Designing a minibinder against DNA phosphorothioation-associated protein 4

The starting design is a 79-residue minibinder that lays three helices against its target, DNA phosphorothioation-associated protein 4 from Bacteroidota. All structures here are models, and the effects on binding are estimates that no experiment has tested.

Target sequence, possibly a single domain: MNGHEWMKFIKERRPEYAINRKPLIERFANKGSSRGDFTQFGPIYQIFMYAFILGFHKGDRIPLPKAANERNEFLEIGKWRPEGLVDYIIMLLLSHGTILHEIGLDFNDMEDMDEEIVKSKFTHLIKVMEEYANAGFGIIQERFELNPYFFNDPFAFILLLKEVGDGKLN

Starting design: MTIEEALADDDATPGDVAVALMEFLIEAALSGGEVTEEEIDQTKKRSIAKTIQIAAKNFGLSEKAVEFLYEMFDVSANQ

Predicted structure:
Amino acid sequence: MNGHEWMKFIKERRPEYAINRKPLIERFANKGSSRGDFTQFGPIYQIFMYAFILGFHKGDRIPLPKAANERNEFLEIGKWRPEGLVDYIIMLLLSHGTILHEIGLDFNDMEDMDEEIVKSKFTHLIKVMEEYANAGFGIIQERFELNPYFFNDPFAFILLLKEVGDGKLN
Amino acid sequence: MTIEEALADDDATPGDVAVALMEFLIEAALSGGEVTEEEIDQTKKRSIAKTIQIAAKNFGLSEKAVEFLYEMFDVSANQ
């Protein structure tokens, strides 16, 4: 398979989130006015991508529950928008030497690898993405529990992102 | 650090670029569309190309491996 075909394979994957994150996701996504609160996110994948960047930048991962009935699949990656952000997140994961070592992927050896083995490695990459996002949801949850009024600021999510970058969320 | 500063900084990590890009995208969304889709798309492509170049240097990637990544992400070396 060429590079375009591998990207298509990745984009056909449906990531999961832990069901216990659903109340948080519904509070800050799905552009509803049902609560009267300002929401920063529309579809679930928007808050998922934000949570991923938050967890990735902090360097934290939280495994999802092992039981399938404690996880929810959502929209396949190829339908997320904006597409360039989706692509960047995938490249960000592939730029991480510890992640490449964990999944056993070496781009210098790609043409010599069995395609079913490479598929399993990219599937593992998506699990790593889910774990970073789960850690990011944890960071959002902790801030909401400490001060729910923090998220009334239209710049709350940018401020939180800066705090993680500065190491202030120890 | 702004996204333009991160893209110009030879010492920026992929994580630095990621945070700056996310801040740029959130600010663009809050601006009510003042940033064009073309500007957003071009910024994302530059971020990907830079991150490929960082990875190529850090992992000692062959020319063939780098061309595979450019093909995978539909970007060029001169993005």

Binder helices 2 and 3 flank the target's Tyr88. Helix 2 also reaches target His57, Tyr50 and Ile158, while helix 3 runs past Met91 and Ser95. Helix 4 sets Phe68, Met72 and Phe73 against a largely nonpolar target surface that includes Trp6, Met7 and Leu94. Each candidate is made from the best design so far, called the template, and compared with it. Edits always name binder residues.

What does Ser47Ala do in helix 3? It is predicted to be advantageous. Both side chains rest against target Tyr88, so the contacts do not explain the gain, though alanine favors helices and may suit an aromatic neighbor better than a hydroxyl does. This candidate becomes the template.

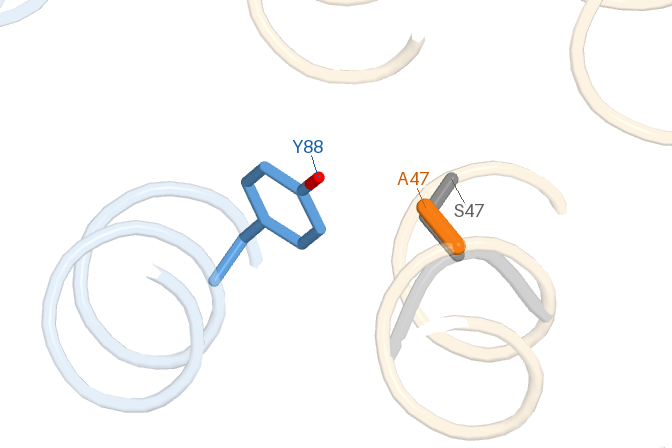
Ser47Ala beside target Tyr88, with the old side chain gray, the new one orange and target residues blue. Dashes in these pictures mark polar contacts in a single prediction; the text follows the consensus of the predictions, so the two can differ.

How do Pro14Glu, Phe59Met and Met72Arg fare together? The combination is predicted to be severely damaging and is dropped. Position 14 trades its backbone hydrogen bond to target Tyr88 for contact with Phe56, and position 59 loses target Leu100. Arg72 leaves the target's Met7, Leu94 and Phe122, and the neighboring binder loop loses its hydrogen bonds to target Asn108. A charge in methionine's nonpolar site is a plausible cause, but no edit is tested alone.

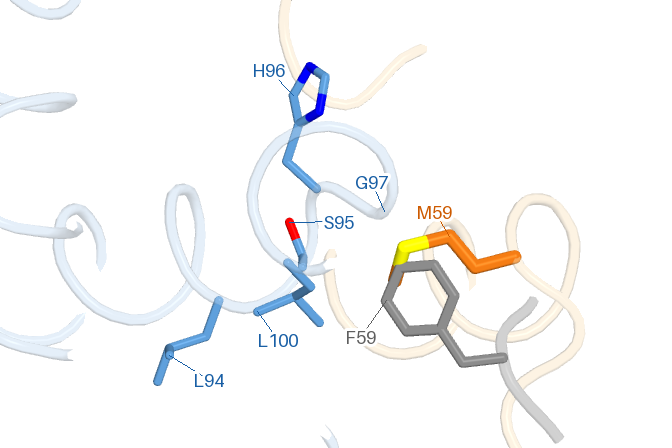
Phe59Met with target Leu94, Ser95, His96, Gly97 and Leu100.

Does Glu27Met in helix 2 make a difference? It is predicted to be tolerated, with no real gain. Glutamate only grazes target Ile158, whereas methionine lies against both Ile158 and Phe155. The extra nonpolar contact apparently adds little here, and the template stands.

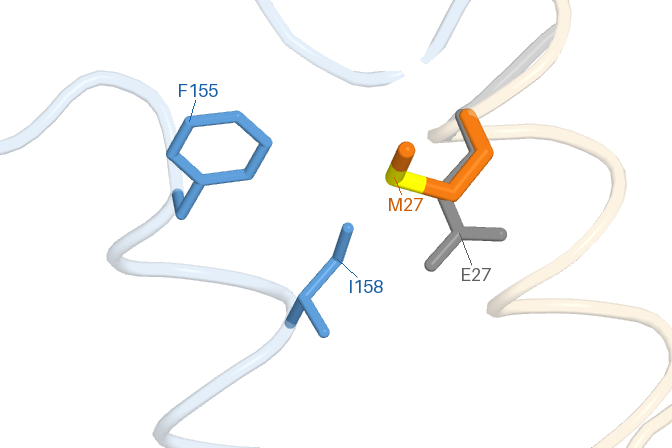
Glu27Met with target Phe155 and Ile158.

What about Asp16Gln, near the start of that helix? The predicted effect is neutral. Either side chain merely brushes target His57, which suggests that this charge matters little. Asp16 stays.

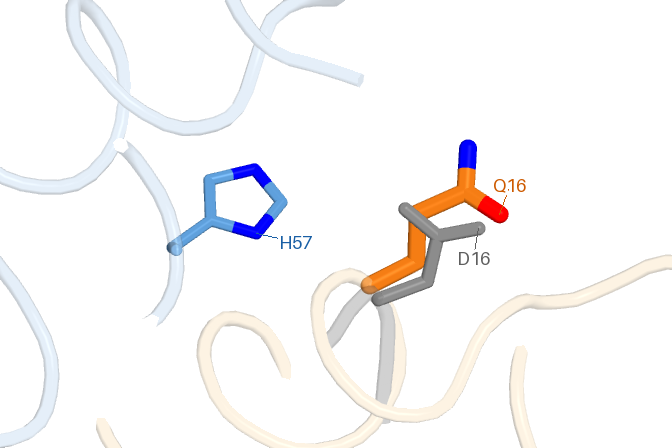
Asp16Gln beside target His57.

What happens with Gly15Tyr, Val17Phe and Ile52Tyr? Together they are predicted to be very damaging, and none is kept. Where glycine hardly reaches the target, Tyr15 meets Ile53 and hydrogen-bonds to His57. Phe17 retains valine's contact with target Tyr88, but Tyr52 loses Met91 and finds no steady partner. Three larger side chains may disturb the fit, although the blame cannot be divided among them.

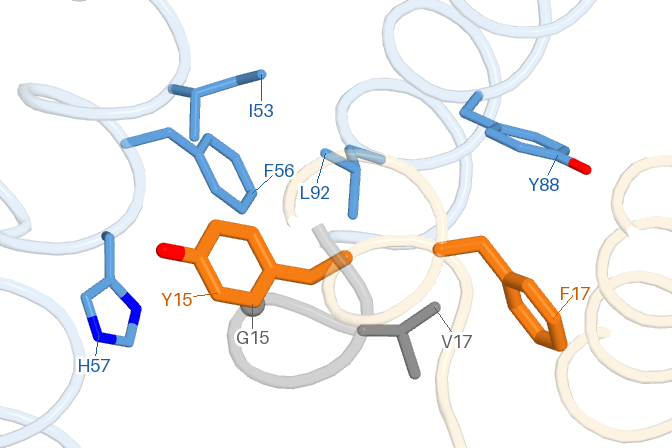
Gly15Tyr and Val17Phe with target Ile53, Phe56, His57, Tyr88 and Leu92.

How does the binder respond to Pro14Tyr, Ala47Tyr and Phe73Tyr? This set is predicted to be highly damaging, and the template is unchanged. The model cannot place the binder reliably, so the new contacts are unknown. In the template, Pro14 and Ala47 adjoin target Tyr88, while Phe73 nestles among target Met7, Asp87, Ile90, Met91 and Leu94. Crowding or a buried hydroxyl could be responsible, but both are conjecture.

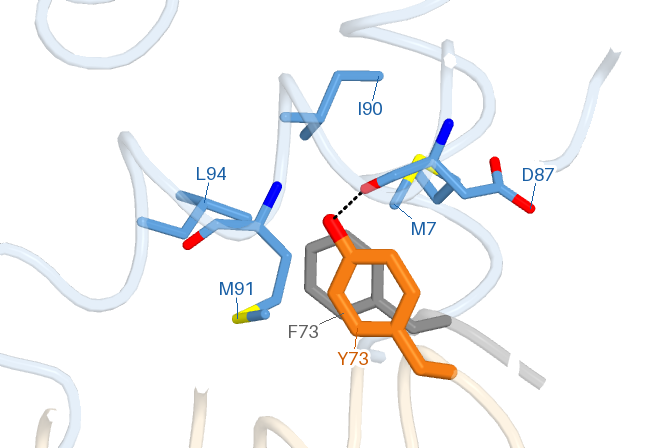
Phe73Tyr with target Met7, Asp87, Ile90, Met91 and Leu94.

What follows from Leu21Ala in helix 2? This single edit is predicted to be severely damaging. Leucine lies against target Tyr88, while alanine makes no lasting target contact. The larger nonpolar side chain probably helps enclose the ring and may support the binder's own fold too. Leu21 is retained.

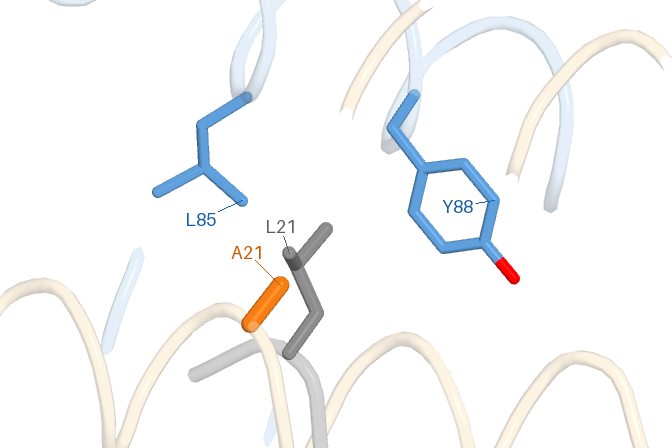
Leu21Ala with target Leu85 and Tyr88.

What does Gly15Asp do by itself? It is predicted to be strongly advantageous and enters the template. Glycine scarcely reaches target His57 and Leu92, but aspartate sits against His57 and hydrogen-bonds to it, while binder Glu23 loses its packing against target Lys162. A short acidic side chain suits both a histidine partner and the start of a helix. Tyr15 also bonds to His57 in a damaging combination, so that bond is no guarantee of success.

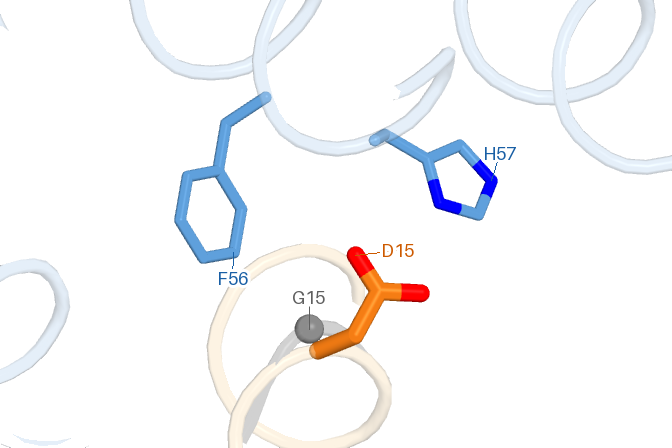
Gly15Asp with target Phe56 and His57.

How does Thr51Gln play out in helix 3? The prediction is that it is tolerated, without improvement. Threonine touches target Met91, and glutamine adds contact with Leu92 and hydrogen bonds to Tyr88 and Ser95. Binder Pro14 meanwhile loses its hold on those last two residues, so the gains and losses may cancel. Thr51 stays.

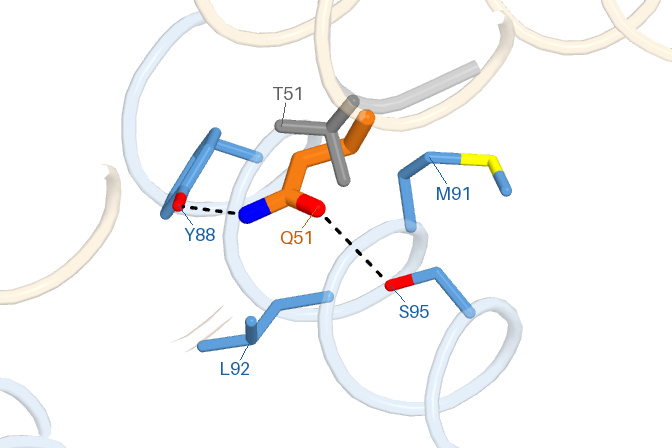
Thr51Gln with target Tyr88, Met91, Leu92 and Ser95.

What comes of combining Leu30Glu, Lys44Glu and Phe59Leu? The trio is predicted to be advantageous, and all three edits are carried forward. Position 30 keeps target Phe155 but loses Thr39 and Pro154, position 44 keeps Pro82 and Gly84 but loses Leu85, and position 59 keeps only Leu100. Elsewhere, the hydrogen bond from binder Ala18 to target Tyr88 gives way to one from binder Thr51. These contacts do not readily explain the gain, and no single edit can claim it.

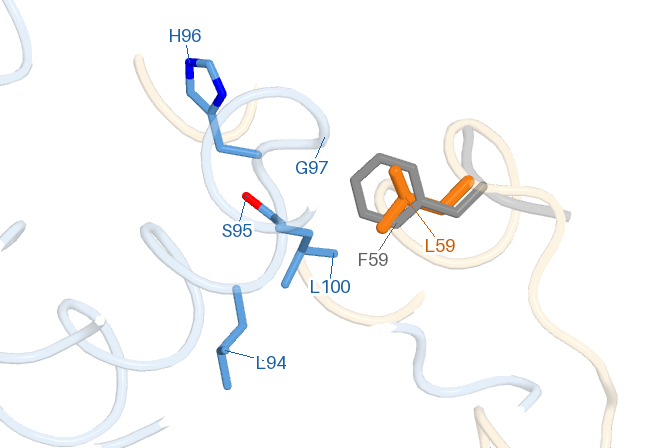
Phe59Leu with target Leu94, Ser95, His96, Gly97 and Leu100.

Does Glu44His change the outlook? It is predicted to be tolerated and about level with the template. Histidine keeps target Pro82 and Gly84 and adds Leu85, while binder Met22 loses Leu85 as the contacts of helix 2 shift. The acidic charge seems dispensable, but Glu44 remains.

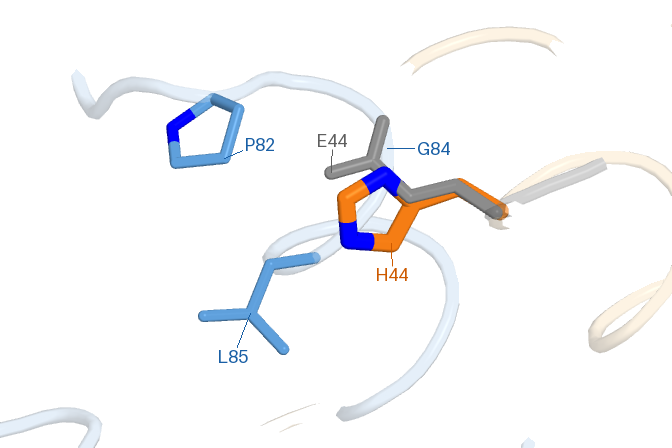
Glu44His with target Pro82, Gly84 and Leu85.

What is the effect of Ala18Gly in helix 2? Predicted binding is essentially unchanged, and the edit is not adopted. Alanine presses against target Tyr88 and Leu92, whereas glycine only skims Ile53 and Tyr88. Despite its central location, the methyl group appears to contribute little.

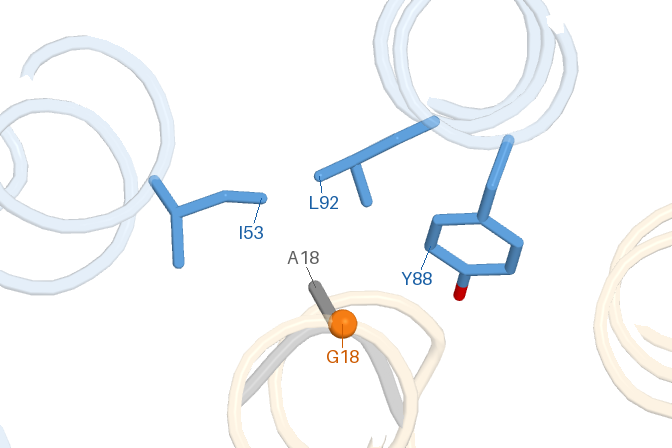
Ala18Gly with target Ile53, Tyr88 and Leu92.

And Glu44Met? This edit is predicted to be tolerated, leaving the template in place. Methionine adds target Leu85 to Pro82 and Gly84, and the hydrogen bond to target Tyr88 passes from binder Thr51 back to Ala18. A nonpolar side chain seems to offer no advantage here.

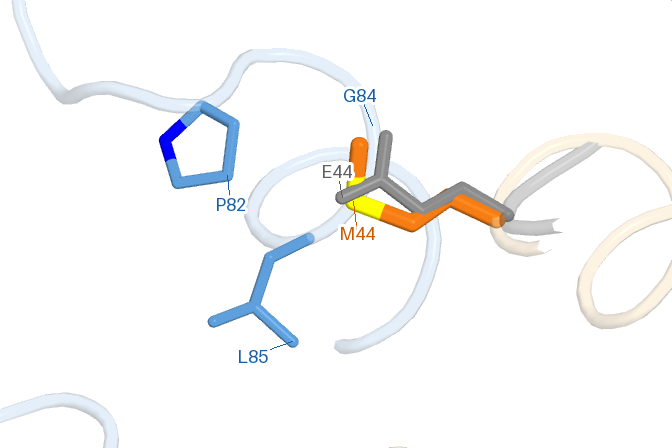
Glu44Met with target Pro82, Gly84 and Leu85.

What happens when Glu44Gly removes the side chain? The predicted result is again about even, so glutamate stays. Glycine loses target Pro82 and only grazes Gly84, while binder Leu25 and Ile40 pick up Pro82. With acidic, aromatic, nonpolar and absent side chains faring alike, position 44 appears permissive.

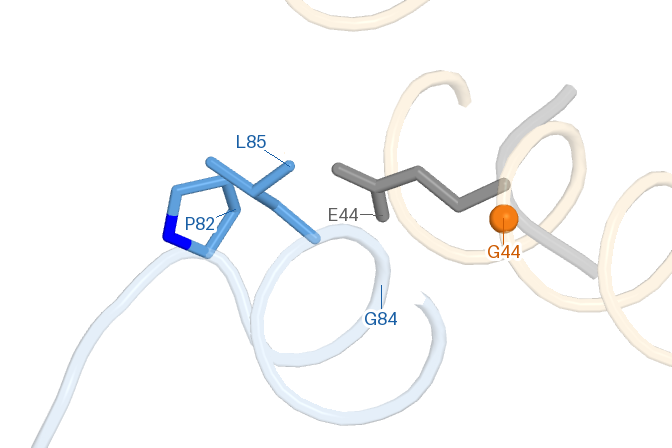
Glu44Gly with target Pro82, Gly84 and Leu85.

How do Val17Thr, Leu25Asp and Ile48Thr work as a group? They are predicted to be tolerated, with no net benefit, and are not kept. Positions 17 and 25 still touch target Tyr88 and Leu85 respectively, while position 48 moves from Asp87 and Tyr88 to Met91. Binder Asp15 loses target His57, yet binder Leu21 gains Leu85 and Ala18 regains its bond to Tyr88. These shifts may compensate for each other, and they suggest that the His57 bond is not indispensable.

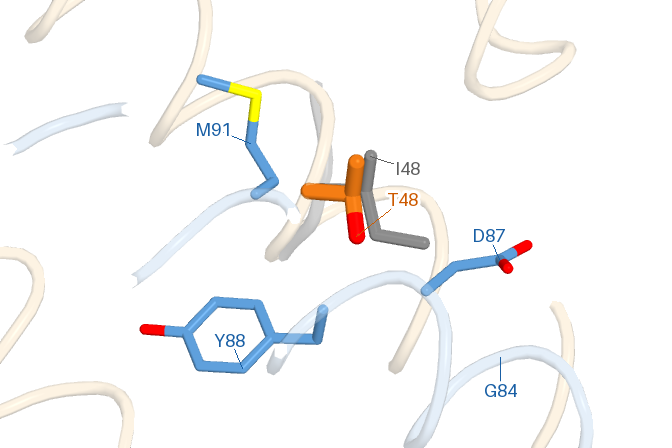
Ile48Thr with target Gly84, Asp87, Tyr88 and Met91.

The best design overall carries Gly15Asp, Leu30Glu, Lys44Glu, Ser47Ala and Phe59Leu. It is predicted to be far better than the start, and its interface is modeled with confidence.

Final design: MTIEEALADDDATPDDVAVALMEFLIEAAESGGEVTEEEIDQTEKRAIAKTIQIAAKNLGLSEKAVEFLYEMFDVSANQ

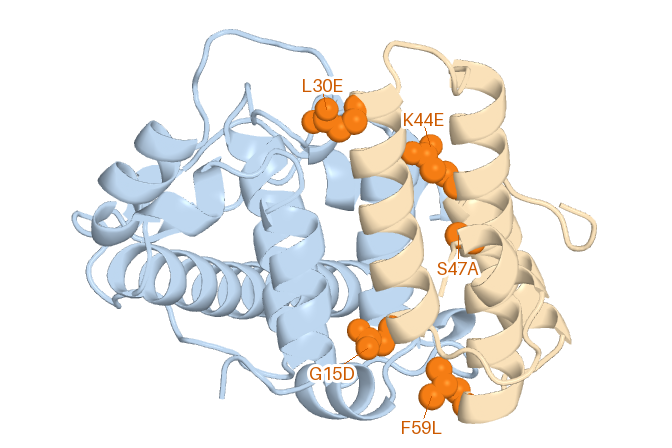
The final complex, with the target pale blue, the binder pale orange and side chains that differ from the start as orange spheres.

The predictions favor a binder that surrounds target Tyr88 with a substantial nonpolar side chain at 21, as leucine provides, and a small one at 47, where alanine beats serine. They also favor aspartate over glycine at 15, facing target His57. Binder Met22 and Ile26 cover target Tyr50 and its neighbors, and Phe68, Met72 and Phe73 fill the nonpolar surface around target Trp6, Met7 and Leu94. At the edge, binder Gly60 and Ser62 hydrogen-bond to target Asn108, and Lys64 pairs with target Glu111. These supporting roles rest on modeled contacts rather than isolated edits.

Binder positions 16, 18, 27, 44 and 51 accept the replacements tried, but extra contacts there bring no predicted reward. The predictions argue against shrinking Leu21 to alanine. More tentatively, because the evidence comes from combined edits, they discourage a charge at 72 and adding several bulky aromatic side chains at once around target Tyr88 and Met91.